User: The target is the CRISPR type III-B protein Cmr5 from Nocardiopsaceae.

Target sequence: MRRLDQGMARDAALLLPEGDPARAKELRTRFRRLPVQLRTSGLAATYAFLAARSGTSGSDPLGRSYADVAQQVRARLADAGLLPAEVRTAAAPAVHRTVLRELGEMDTARYARATAEVALLFGWLRRLAEAVYVEEES

Starting minibinder: QNYWRGKPLTPRQRELVEEFLEYLEEYKKKNGSVTLNDVEDIIDKFEDLSDEDYEVLLQVGKDFIAQ

Predicted starting complex, target first:
């Protein structure tokens, strides 16, 4: 448990890039929503959302953040043996098609395990974003 | 009165849902269909949503697509 929490916290910190305060606030809002989105829309739809927003603009800092989150999802699931190992480092956009196909072919138990793994990741992303991007006025 | 997880929507939530449904209908008329990604793009038009408000709108969007 503690090892997993520390690894996820470290990975989440790497996803929160150096940036101006306004971008940090936007990222905080977006990362706050991911756990809710996962619970409501499910894993495959949430991954498709991350993939779609990662490719909307090459120069968009939010787009790069979505790409990094999508990569962390791939890495987490590959490390758990729930996706093929090559999705960890394979290039977008082709890798997204592979991931979505794999998610769509999972049986119920495997999909539930994958969803639980991503829920842990998203919980850490939210907590880290809230800790790092604390509003000034406190 | 509409319900969310077994409890009634607040008056603010009902207003949000009504406005959101108008956006969804307009989008569908213009584009022929609505995906969950489109739902998220439309939700982005709303400011100052709580976690619950966001979840309500997202579920409404999901239900809209399923009909």
């Amino acid at each position: 448990m503690r090892r997993l929490d520390q690894g996820m916290a470290r990975d989440a910190a790497l996803l929160l890039p150096e940036g101006d305060p306004a971008r940090a606030k936007e990222l905080r809002t977006r990362f706050r929503r991911l756990p809710v989105q996962l619970r409501t829309s499910g894993l495959a739809a949430t991954y498709a959302f991350l993939a779609a927003r990662s490719g909307t603009s090459g120069s968009d800092p939010l787009g790069r953040s979505y790409a990094d989150v999508a990569q962390q999802v791939r890495a987490r699931l590959a490390d758990a043996g729930l996706l093929p190992a090559e999705v960890r480092t394979a290039a977008a956009p082709a890798v997204h098609r592979t991931v979505l196909r794999e998610l769509g072919e999972m049986d119920t138990a495997r999909y539930a395990r994958a969803t639980a793994e991503v829920a842990l990741l998203f919980g850490w992303l939210r907590r880290l974003a809230e800790a790092v991007y604390v509003e000034e006025e406190s | 009165q509409n319900y969310w997880r077994g409890k009634p929507l607040t008056p603010r939530q009902r207003e949000l849902v009504e406005e959101f449904l108008e956006y969804l209908e307009e989008y569908k008329k213009k584009n022929g269909s609505v995906t969950l990604n489109d739902v998220e793009d439309i939700i982005d038009k709303f400011e100052d949503l709580s976690d619950e408000d966001y979840e309500v709108l997202l579920q409404v969007g999901k239900d809209f697509i399923a009909q």

All structures and effects discussed here are computed predictions, unverified by experiment.

Classify the binder mutant E40F+K62H as likely affinity-enhancing, affinity-reducing, or neutral.

Expert: Affinity-enhancing, by prediction. Binder E40 hydrogen-bonds to target Q37 and touches F49, whereas F40 lies against target Q37, S41, A45 and F49, a partly nonpolar patch that plausibly suits a ring. Binder position 62 trades a hydrogen bond to the target's T40 backbone for one to S41. Neither replacement can be credited separately, and both enter the parent sequence.

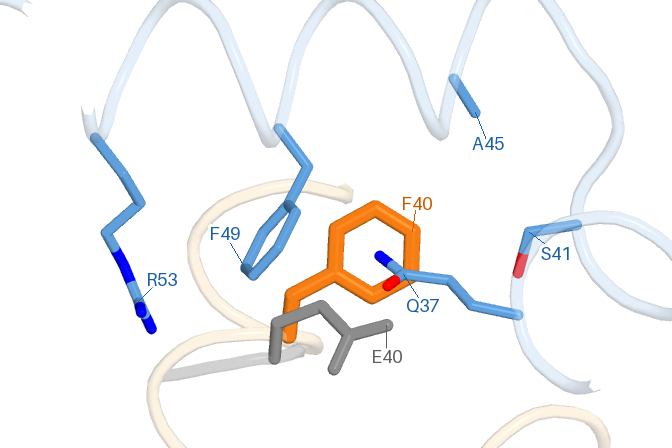
E40F near target Q37, S41, A45 and F49, with the old side chain gray, the new one orange and target residues blue. The close-ups each come from a single predicted structure, whose polar contacts are dashed; a bond that most other predictions lack is treated as absent in the text.

User: Is Y54L+L58G a stronger binder than the parent sequence, or a weaker one?

Expert: A far weaker one is predicted. Binder Y54 rests on target R33, V36 and Q37, and binder L58 on target V36 and T40. The mutant cannot be placed reliably, perhaps because shrinking both side chains removes too much packing.

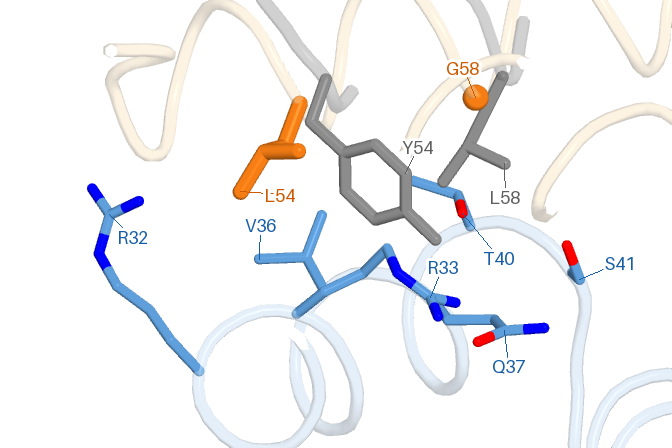
Y54L+L58G near target R33, V36, Q37 and T40.

User: If D44N were made, would the binder lose grip?

Expert: No, its predicted grip would tighten. Binder D44 forms salt bridges with target R30, R33 and R53, while N44 simply leans on R30. Elsewhere, binder N37 meets target F49 and binder E47 pairs with target K25. These contacts do not clearly explain why giving up the charge helps. D44N joins the parent sequence.

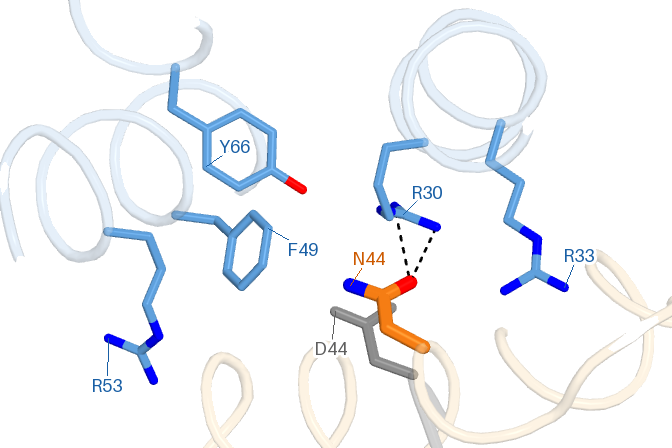
D44N among target R30, R33 and R53.

User: True or false: N37Q+I43V+E47D+E55Q would boost affinity.

Expert: False; computed affinity stays about level. Binder Q37 adds hydrogen bonds to target R53 and the A45 backbone, but E47D and E55Q give up salt bridges to target K25 and R39. Binder position 43 only grazes target R33 either way. The changes may cancel or each matter little, and none is kept.

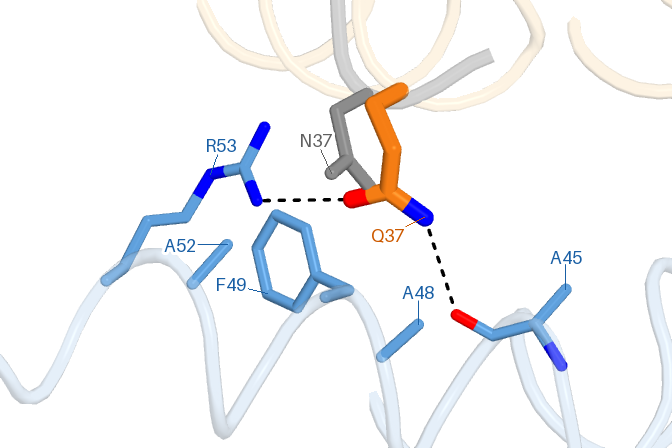
N37Q beside target A45, F49 and R53.

User: Say what E55K does to the interaction.

Expert: Nothing notable; the modelled interaction holds. Binder E55 pairs with target R39 and rests on V36 and T40, while K55 merely brushes the latter two. That salt bridge appears dispensable. The parent sequence stays unchanged.

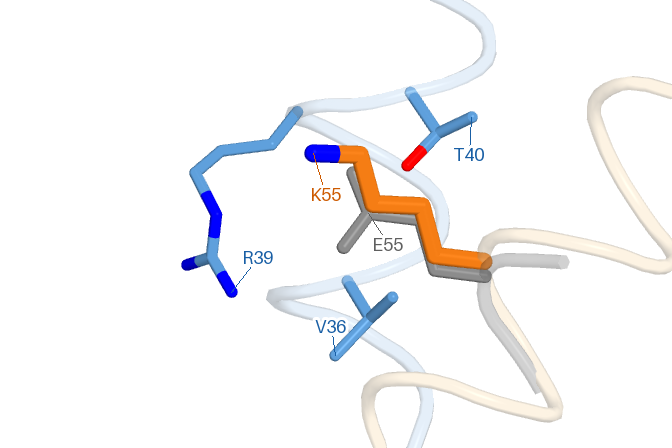
E55K beside target V36, R39 and T40.

User: Classify N37L as affinity-enhancing, affinity-reducing, or neutral.

Expert: Neutral in the prediction, so it is not adopted. Leucine keeps asparagine's contact with target F49 and also reaches A52, but the added nonpolar contact brings no evident benefit.

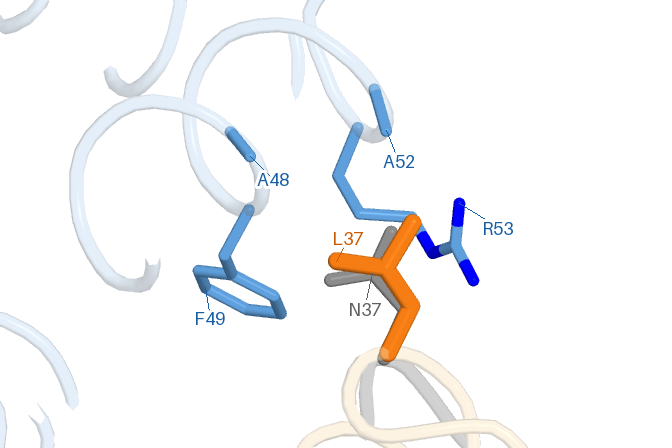
N37L near target F49 and A52.

User: Which better describes L49R+Y54L: stronger or weaker than the parent sequence?

Expert: Much weaker, as modelled. Binder L49 lies against target R33, which the like-charged arginine hardly reaches. Binder L54 retains target R33 but loses the tyrosine's contacts with V36 and Q37. Lost packing is a likely cause, though either replacement could be responsible.

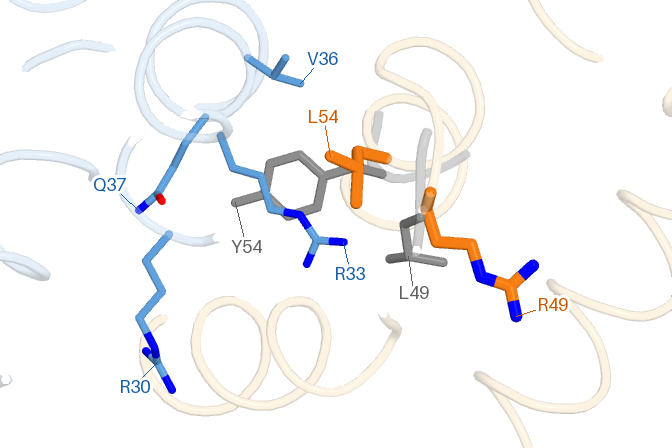
L49R+Y54L near target R33, V36 and Q37.

User: Would the E47D mutant lose grip on the target?

Expert: No, its expected grip stays about the same. The shorter acid loses the salt bridge to target K25 and only skims R33, suggesting that this bridge adds little. The parent sequence keeps E47.

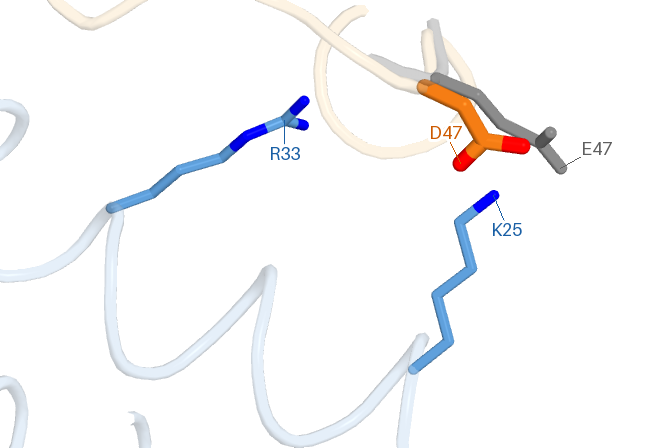
E47D with target K25 and R33.

User: True or false: K45E would raise affinity.

Expert: False; predicted affinity is essentially level. Binder K45 has no steady partner, and E45 gains a salt bridge to target R30. The bridge from binder E47 to target K25 disappears, possibly offsetting it. The replacement is not kept.

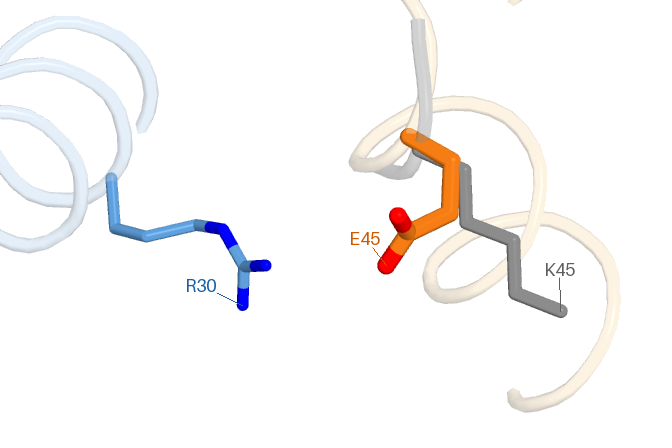
K45E beside target R30.

User: Say what H62M does to the interaction.

Expert: It greatly loosens the modelled interaction. Binder H62 both touches and hydrogen-bonds to target S41. Methionine contacts target T40 and S41 without that bond, so histidine's polar ring seems to offer the serine something that packing alone cannot.

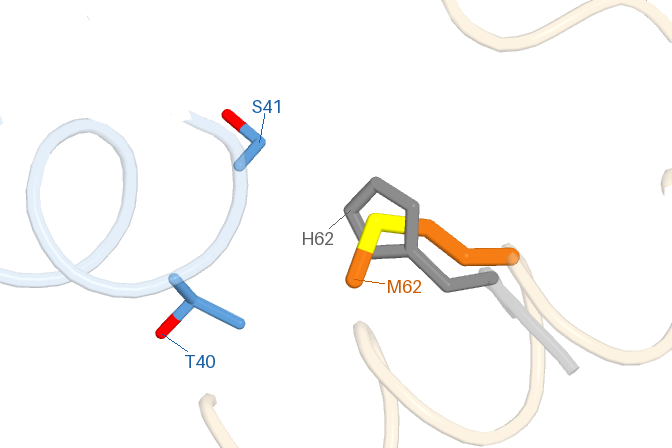
H62M beside target T40 and S41.

User: Is N44Q+D48V affinity-enhancing, affinity-reducing, or neutral?

Expert: Strongly affinity-reducing, by prediction. Binder Q44 stays on target R30 and adds a hydrogen bond to R33, but binder Y54 loses target Q37. D48V removes a loop acid in faint contact with target K25 and R33. The longer amide or the lost charge could be at fault.

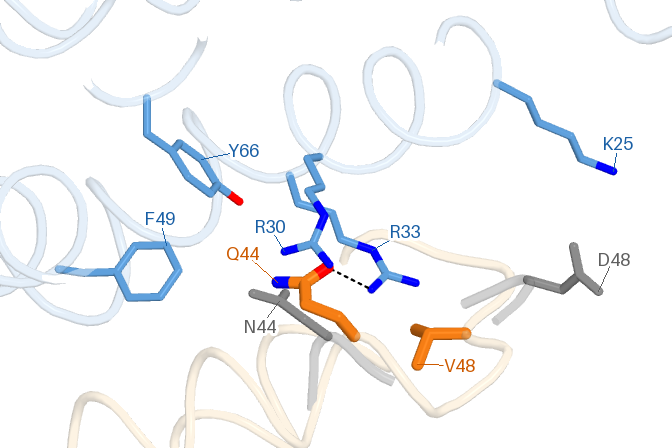
N44Q+D48V near target K25, R30 and R33.

User: Does D41Y make a stronger binder or a weaker one?

Expert: A weaker one is expected. Binder D41 forms a salt bridge with target R53, whereas tyrosine only rests against it, suggesting that charge pairing is useful here.

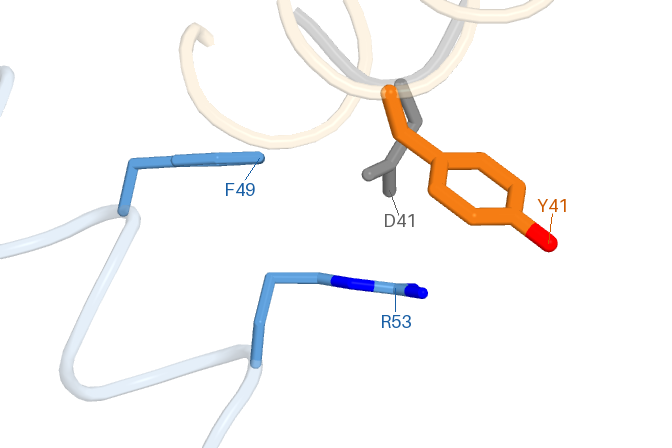
D41Y near target F49 and R53.

User: If L49Q+Y54Q were made, would it lose grip?

Expert: Yes, its computed grip would loosen. Binder Q49 touches target R33 as leucine does. Binder Q54 keeps target R33 and V36 and adds a hydrogen bond to the R33 backbone, but loses Q37. Polar amides may be poor substitutes for the more hydrophobic pair, though their effects are not separated.

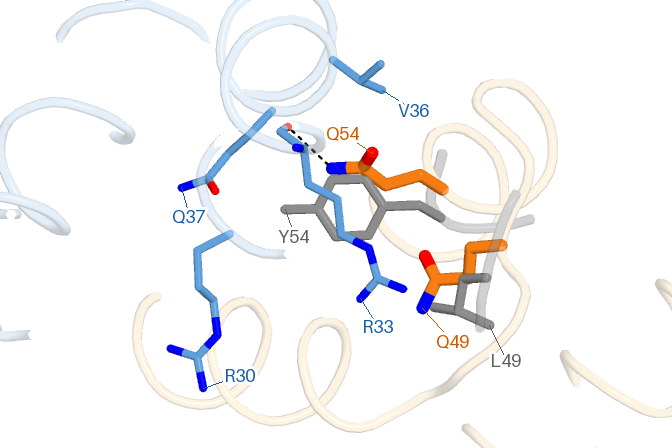
L49Q+Y54Q near target R33, V36 and Q37.

User: True or false: W4V+Y23M+E47D+E55K would boost affinity.

Expert: True, predicted affinity goes up. Binder positions 4 and 23 make no steady target contact before or after. E47D and E55K, each neutral alone, drop the bridges to target K25 and R39. Binder N44 gains a hydrogen bond to target R33, and binder R5 no longer sits near the like-charged target R39. The contacts leave the cause unsettled, and all four replacements enter the parent sequence.

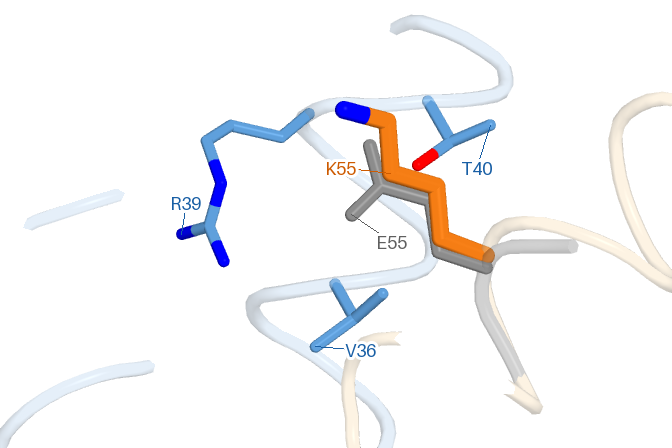
E55K near target V36, R39 and T40.

User: Say what D38A+F40Y+K55E+H62F does to the interaction.

Expert: It sharply loosens the predicted interaction. Binder F62 cannot make histidine's hydrogen bond to target S41. Binder Y40 bonds to that serine but loses target A45. D38A removes a faint contact with target R53, and K55E restores the bridge to target R39. The H62M result makes H62F a suspect, without isolating it.

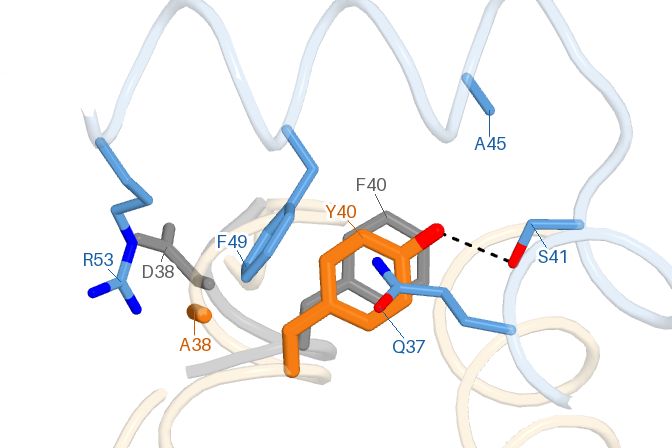
D38A+F40Y near target S41, A45, F49 and R53.

User: Classify F40M as affinity-enhancing, affinity-reducing, or neutral.

Expert: Severely affinity-reducing, as computed. Methionine keeps target Q37 and F49 but loses S41 and A45. A flexible chain apparently covers this patch less well than phenylalanine's broad, rigid ring.

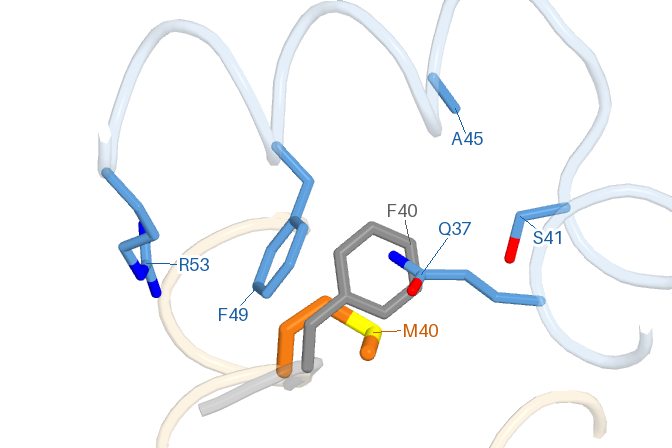
F40M among target Q37, S41, A45 and F49.

User: Is N37F+H62D stronger or weaker than the parent sequence?

Expert: Far weaker, by prediction. Binder F37 extends its reach from target F49 to A48 and A52, but binder D62 loses target S41 and finds no steady partner. Binder F40 also slips off target A45. Losing the histidine is again a plausible cause.

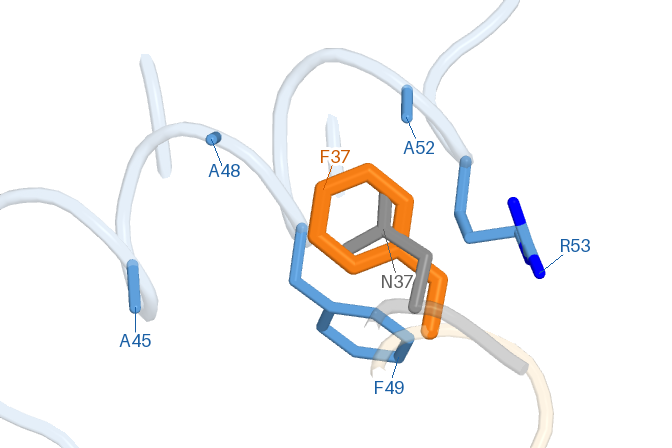
N37F beside target A48, F49 and A52.

User: Would the N44Q mutant lose grip?

Expert: Yes, its modelled grip would loosen. Binder N44 rests on target R30 and hydrogen-bonds to R33, while glutamine bonds instead to target R30 and the E26 backbone. Its extra length may place the amide less favorably.

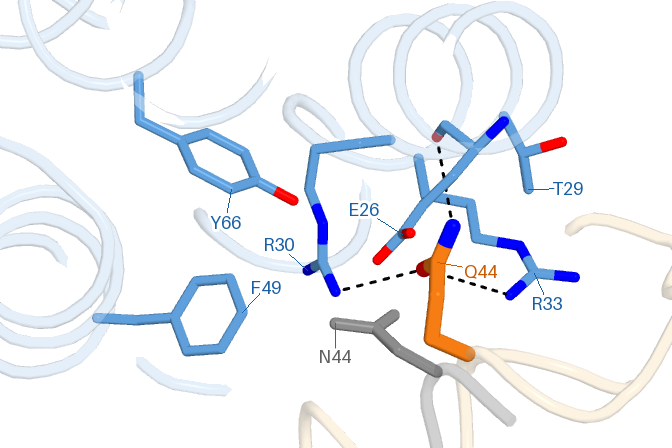
N44Q near target E26, R30 and R33.

User: Which design is best overall, and what does this target want?

Expert: The best carries W4V+Y23M+E40F+D44N+E47D+E55K+K62H. It is predicted to bind far better than the start, with a confidently modelled interface.

Final sequence: QNYVRGKPLTPRQRELVEEFLEMLEEYKKKNGSVTLNDVFDIINKFDDLSDEDYKVLLQVGHDFIAQ

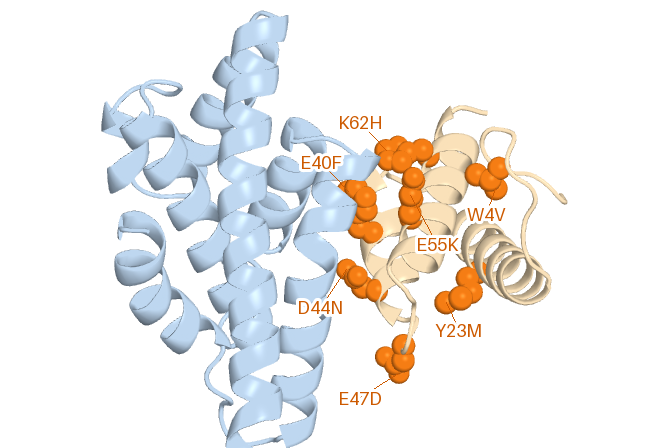
The final complex, with the target pale blue, the binder pale orange and side chains that differ from the start as orange spheres.

The predictions most clearly favor phenylalanine at binder position 40, covering target Q37, S41, A45 and F49, and histidine at binder position 62, hydrogen-bonded to target S41. Among the target's arginines, they favor binder D41 opposite R53 and the short, neutral binder N44 beside R30 and R33.

Binder L49, Y54 and L58 supply bulky packing along target R33, V36, Q37 and T40 and appear worth keeping, although the evidence comes from paired replacements. Binder D51 pairs with target R126 and binder F46 makes a backbone hydrogen bond with target R33, but neither is tested.

The predictions argue against replacing the binder's F40 or H62, lengthening N44, swapping D41 for tyrosine, or stripping the packing around Y54. Extra contact at binder position 37 and salt bridges from positions 45, 47 and 55 bring little expected benefit.